Interviewer: The target is Proteasome assembly chaperone 4: MSTRTVSHTVSSPVSSPIELIATLPTDPQSRKIPITVILGFKTVEDEEPMSLASYHYAIPYRDTDQVVSTPLLDTNNDWIRDITRQVATIMCKKFHKPCYVGWSNALGQHTTPDQLFVVKNCIEFINDQLNK

The starting minibinder is: MSDEELEDFLDRLFSSPEFAEFFAKFRKEALKYLREIFKESKGGKFYSLREIAEALNKFFEIFEDLFDEFEDLLEKELKKS

Co-folded model of the target and the binder:
Amino acid sequence: MSTRTVSHTVSSPVSSPIELIATLPTDPQSRKIPITVILGFKTVEDEEPMSLASYHYAIPYRDTDQVVSTPLLDTNNDWIRDITRQVATIMCKKFHKPCYVGWSNALGQHTTPDQLFVVKNCIEFINDQLNK
Amino acid sequence: MSDEELEDFLDRLFSSPEFAEFFAKFRKEALKYLREIFKESKGGKFYSLREIAEALNKFFEIFEDLFDEFEDLLEKELKKS
């Protein structure tokens, strides 16, 4: 298998839990196969259909710290747009791999956490997975 | 090449019409594909993050040719320096 899929929950006592599904290259030296991460608030399955609210692509520019990114599916929600972009660009910069990041559901009445907290947790989880 | 020369080159590249055109093309095709995924699967209904992730697991393979075009554009723009 060229990829493997893992899951994680980002939990905080002050916000709704966030579920993370990541698909990673099995070869840590791969430069072509991206890191893909889909995020969303943890929900009760089968109650409400889900979709994709935001999807962002980032790629590293060769052997520099520069990152090129673009939204593929935009959202009017500032929090969702910002978290999707931040996770994509920061992962891409840190891991030097192409990155796709999506956010699945609307905020609804969920309590959102601090964005930096979510980004840090995502990055730490992906780092742990790539170092296996 | 100096750090200043590299930074200036990258600024020029990322501002170029060719680069903008590539990303516009990629965004257009990506949105078309995303629209079809969510239209066809379960009538556009997914009930878990894992289902969404599985639908998108091979997204990058579909755009491999566009990614190759982007690498060619970068090589071409580097030669202009």

All structures and binding effects here are computed, not measured.

What does the binder double mutation F9->L/E71->L do?

Designer: Its predicted effect is negative. Binder position 9 only grazes target Y61 with either side chain, while L71 loses the faint contact E71 has with target R62. Binder L6 gains contact with Y61, and these small shifts don't clearly explain the result. The starting design remains the template.

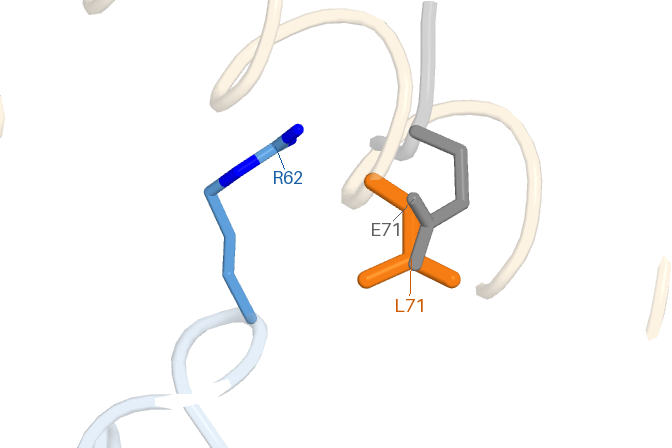
Binder E71->L beside target R62, with the old side chain gray, the new one orange and target residues blue. Each close-up shows one of several predicted models, with close polar atoms joined by dashes; some don't hold up in repeat predictions, and the text doesn't count them.

Interviewer: What about E64->L, in helix 3?

Designer: The predicted effect is positive, and this mutant becomes the template. Leucine gives up a salt bridge to target K32 but still lies against it, while binder F59 loses contact with target L72. A nonpolar side chain may suit the lysine's hydrocarbon stem better than a charged one.

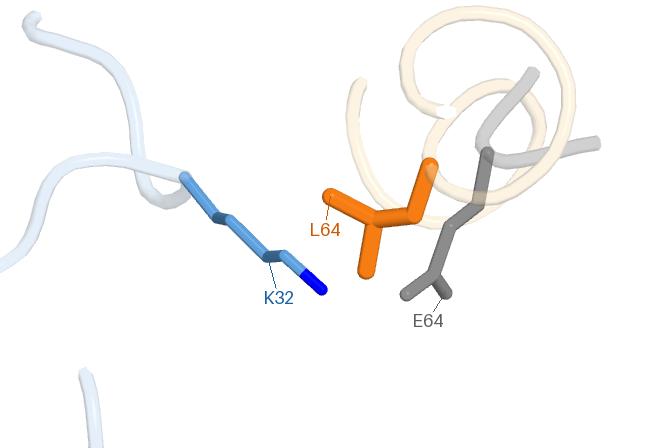
Binder E64->L beside target K32.

Interviewer: And F59->V, in the same helix?

Designer: That has a strongly negative predicted effect. The template's F59 rests against target Y55 and Y100, whereas the mutant cannot be placed reliably on the target. Valine is probably too short to replace a ring against those tyrosines.

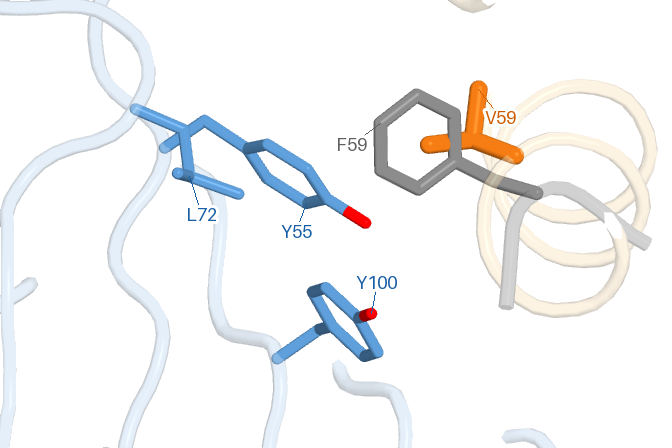
Binder F59->V with target Y55, L72 and Y100.

Interviewer: How does F59->W/F60->K fare?

Designer: The predicted effect is again strongly negative, and no dependable binding mode emerges. In the template, F59 meets target Y55 and Y100, and F60 covers target T3, I33, P34 and Y100. Tryptophan may be too bulky, or lysine ill-suited to that largely nonpolar patch, but the two cannot be separated.

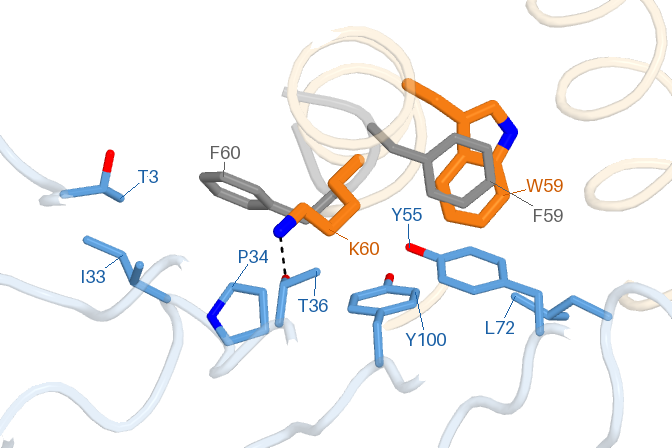
Binder F59->W/F60->K with target I33, P34, Y55 and Y100.

Interviewer: Further along helix 3, what does F67->Y do?

Designer: It has a large negative predicted effect. The ring keeps target I59 but leaves Y57 for K32 and P98. Elsewhere, binder F26 loses target T70 and binder F59 regains target L72. The added hydroxyl may push the ring out of a favorable nonpolar seat.

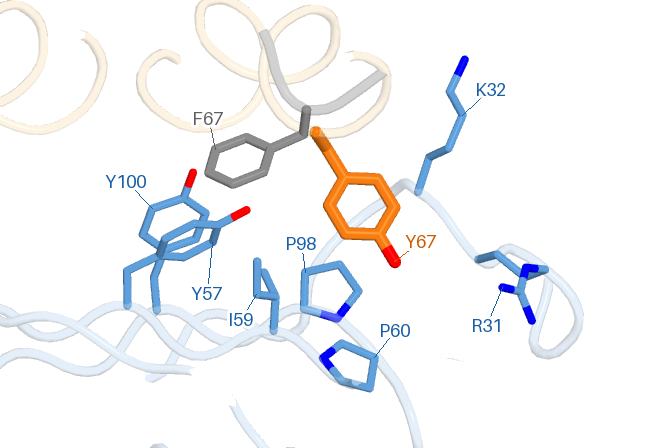
Binder F67->Y with target K32, Y57, I59 and P98.

Interviewer: What comes of F46->I/F60->L?

Designer: The predicted effect is about neutral, so the template stays. In the binder's loop, I46 keeps the hydrogen bond to target M50, which uses only backbone atoms. L60 holds target P34 and Y100 and trades T3 and I33 for M1. Other gains and losses, including a lost hydrogen bond from binder N57 to target T23, may cancel out.

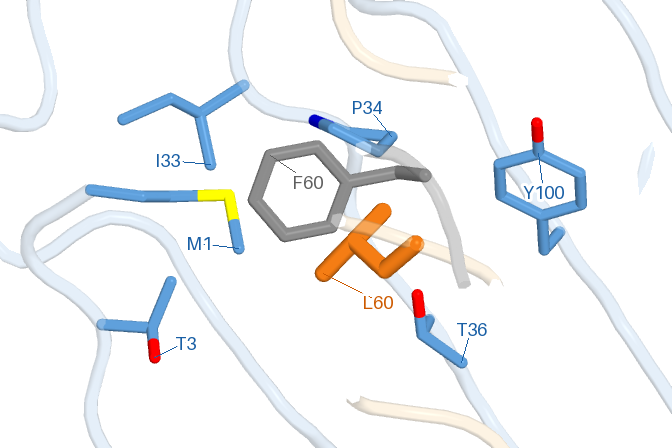
Binder F60->L with target M1, T3, I33, P34 and Y100.

Interviewer: And R27->Y, in helix 2?

Designer: Strongly negative, by prediction. Arginine lies against target T70 and hydrogen-bonds to it, while the tyrosine mutant has no convincing placement. A rigid ring probably cannot reproduce the reach and bonding geometry of that flexible side chain.

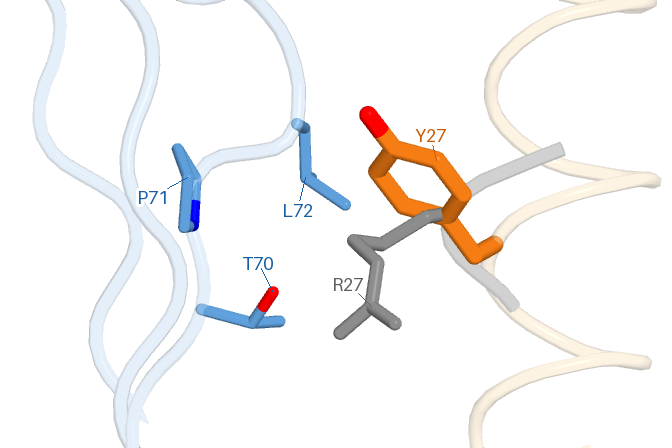
Binder R27->Y with target T70, P71 and L72.

Interviewer: What happens with F46->N/F70->M?

Designer: Here the predicted effect is negative. M70, in helix 3, gains contact with target I59, but N46 loses the backbone hydrogen bond to target M50, and neighboring Y47 lets go of target E48 and P49. Since isoleucine preserves that bond, a hydrophobic residue at 46 may help position the loop, though neither mutation is isolated.

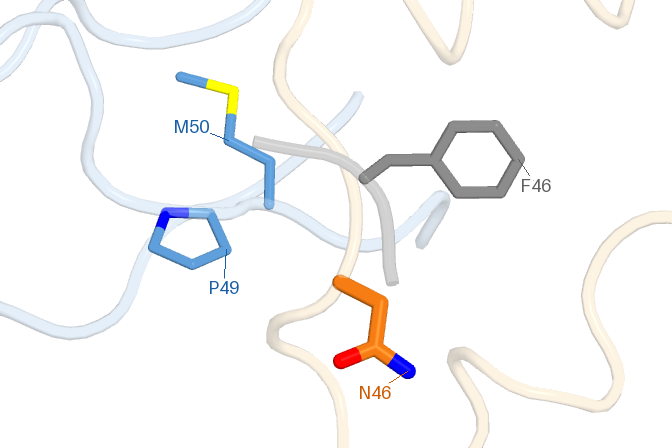
Binder F46->N with target P49 and M50.

Interviewer: How about F26->Y, in helix 2?

Designer: The predicted effect is negative, by a wide margin. Tyrosine keeps target Y57 and L72 and adds a hydrogen bond to Y100, but loses T70. Binder F67 also comes away from target Y57. The new bond may not repay the cost of burying a hydroxyl and disturbing the packing.

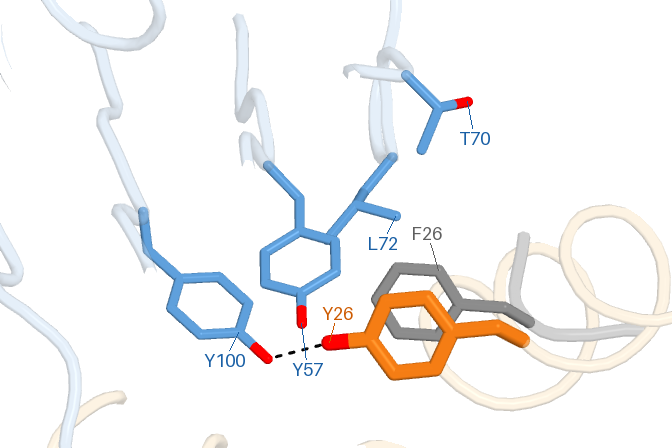
Binder F26->Y with target Y57, T70, L72 and Y100.

Interviewer: What does A53->S/F59->M do in helix 3?

Designer: Its predicted effect is strongly negative, with no trustworthy model of the complex. The template's A53 sits against target I21 and I38, where a polar serine may be unwelcome. Methionine lacks the flat face F59 offers target Y55 and Y100. Either mutation could be responsible.

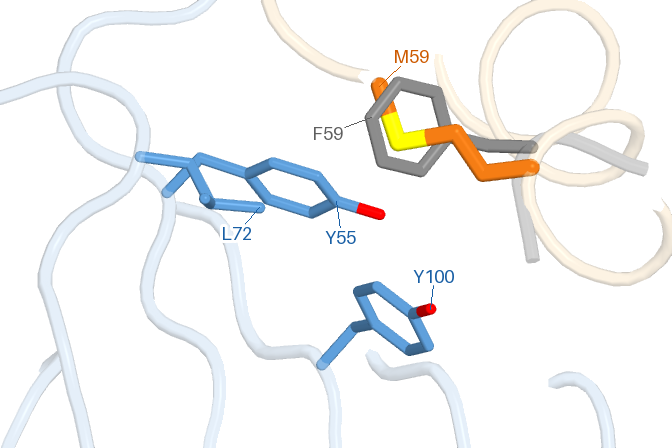
Binder F59->M with target Y55, L72 and Y100.

Interviewer: And Y47->K/R50->K, where the loop meets helix 3?

Designer: A large negative effect is predicted. K47 loses the tyrosine's contacts with target E48 and P49 and only brushes M50, while position 50 makes little contact either way. The binder shifts, gaining contacts at target M50, L52 and L73 but losing helix 2 contacts with target T70 and L72. The ring may help anchor the loop, although the pairing leaves that uncertain.

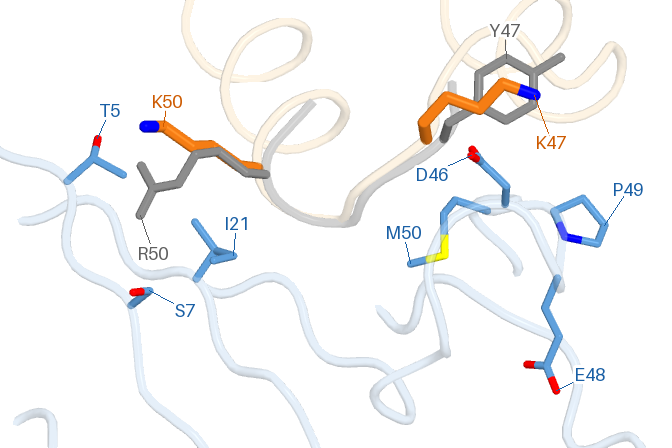
Binder Y47->K/R50->K with target I21, E48, P49 and M50.

Interviewer: In helix 1, what about L10->V/F14->Q?

Designer: The predicted effect is positive, and both mutations join L64 in the template. Where L10 only skims target Q66, V10 nestles against Y61 and Q66. Q14 gives up contact with target V68 for a hydrogen bond to Y61, and binder F70 takes over at V68. The smaller pair may let the helix settle against this target loop.

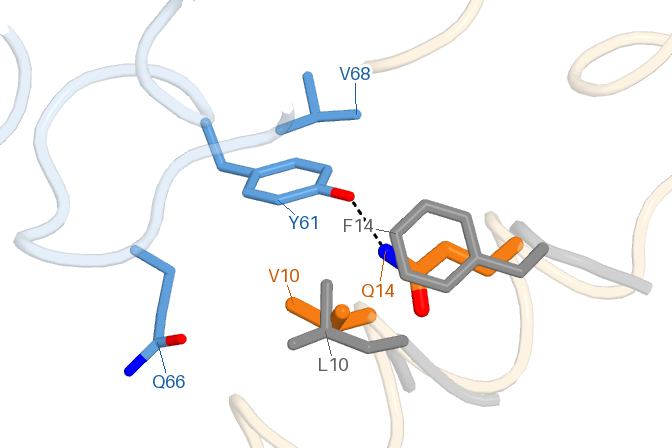
Binder L10->V/F14->Q with target Y61, Q66 and V68.

Interviewer: How does F67->Y fare on this template?

Designer: The predicted effect is negative, though less severe than before. The ring again leaves target Y57 and keeps I59, now adding R31, K32 and P98. These extra contacts apparently don't offset the cost of accommodating the hydroxyl.

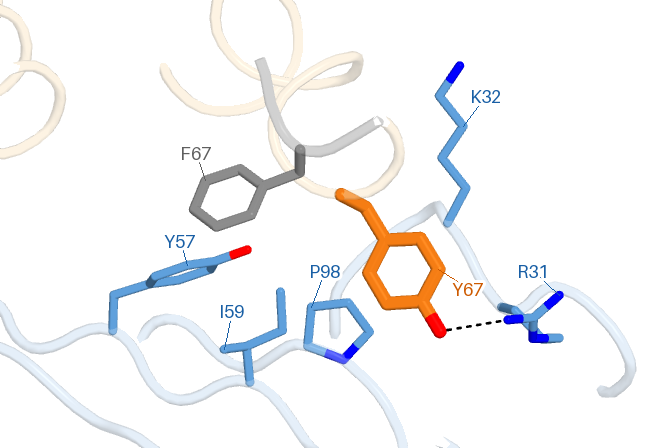
Binder F67->Y with target R31, K32, Y57, I59 and P98.

Interviewer: What about I52->Q/E71->H, both in helix 3?

Designer: Together they have a strongly negative predicted effect. Q52 trades packing against target M50 and S51 for contact with L52 and a hydrogen bond to S104. H71 loses the salt bridge that E71 makes with target R62 in this template. Both the lost nonpolar fit and the lost charge pairing could contribute.

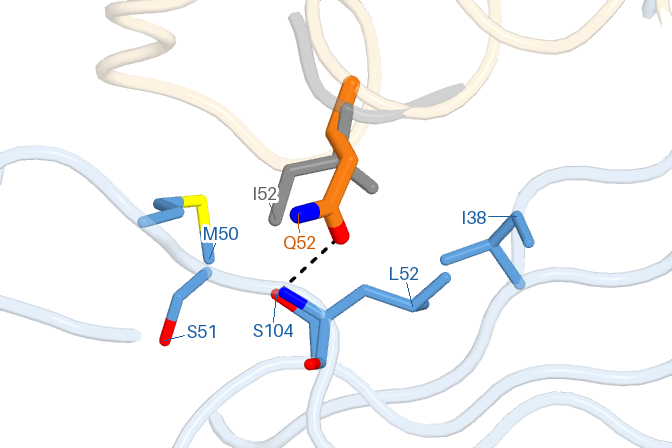
Binder I52->Q with target M50, S51, L52 and S104.

Interviewer: And L6->K/F60->A?

Designer: This mutant has a positive predicted effect and becomes the template. In helix 1, L6 touches target T64 and Q66, whereas K6 lies along D63 and T64 and hydrogen-bonds to the D63 backbone. A60 keeps only target Y100, and binder F67 loses target Y57 and I59. The new bond may outweigh the lost packing, or alanine may let helix 3 resettle, so neither mutation gets sole credit.

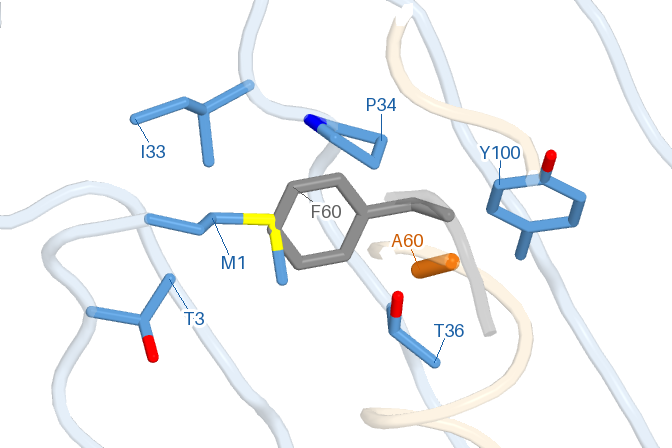
Binder F60->A with target T3, I33, P34 and Y100.

Interviewer: What does E71->H do alone?

Designer: Its predicted effect is negative, so the template keeps E71, which now forms salt bridges with target R31 and R62. Histidine touches target I59 and R62 and hydrogen-bonds to the P60 backbone, but being mostly neutral, it probably cannot replace those charge pairs. Binder Q14 also loses its hold on target Y61.

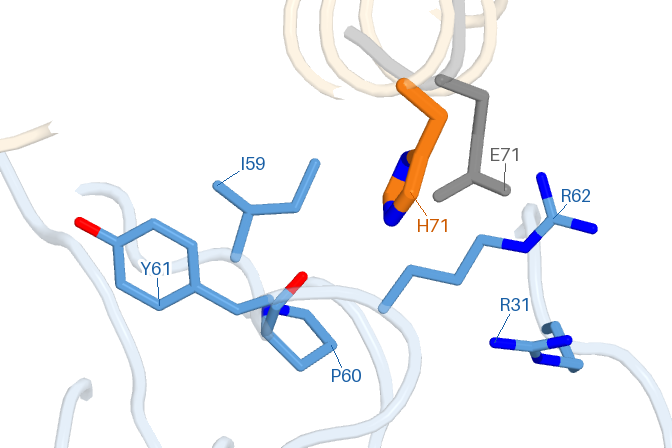
Binder E71->H with target R31, I59, P60 and R62.

Interviewer: Which design is best overall?

Designer: The one carrying L6->K/L10->V/F14->Q/F60->A/E64->L, predicted to be far better than the start, with a confidently modelled interface: MSDEEKEDFVDRLQSSPEFAEFFAKFRKEALKYLREIFKESKGGKFYSLREIAEALNKFAEIFLDLFDEFEDLLEKELKKS

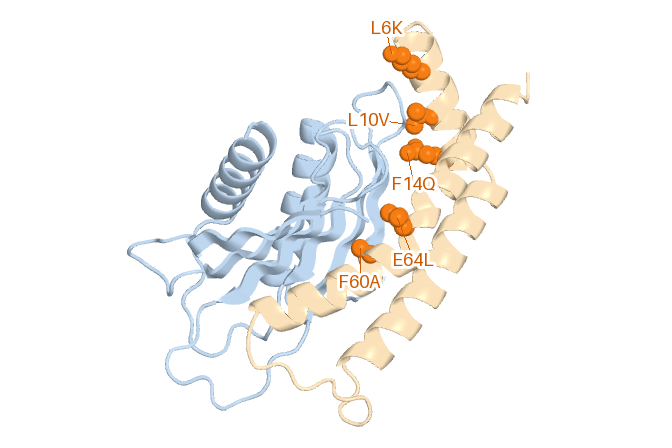
The whole final complex, with the target pale blue, the binder pale orange and side chains that differ from the start as orange spheres.

Interviewer: What does this target want from a binder?

Designer: The predictions favor a nonpolar core, with binder F26 and F59 against target Y55, Y57, L72 and Y100, and F67 near target P98. Around it, they favor binder R27 hydrogen-bonding to target T70, a leucine at 64 along target K32, and an acidic residue at 71 facing target R31 and R62.

Paired mutations give less certain support to hydrophobic residues at binder positions 46, 52 and 53, and a ring at 47. They also point to binder K6, V10 and Q14 along the target loop from Y61 to Q66, while position 60 can be small.

The predictions argue against replacing F59 or R27, adding a hydroxyl at 26 or 67, or removing the charge at 71. A new hydrogen bond alone does not ensure better predicted binding, especially where it brings a polar group into nonpolar packing.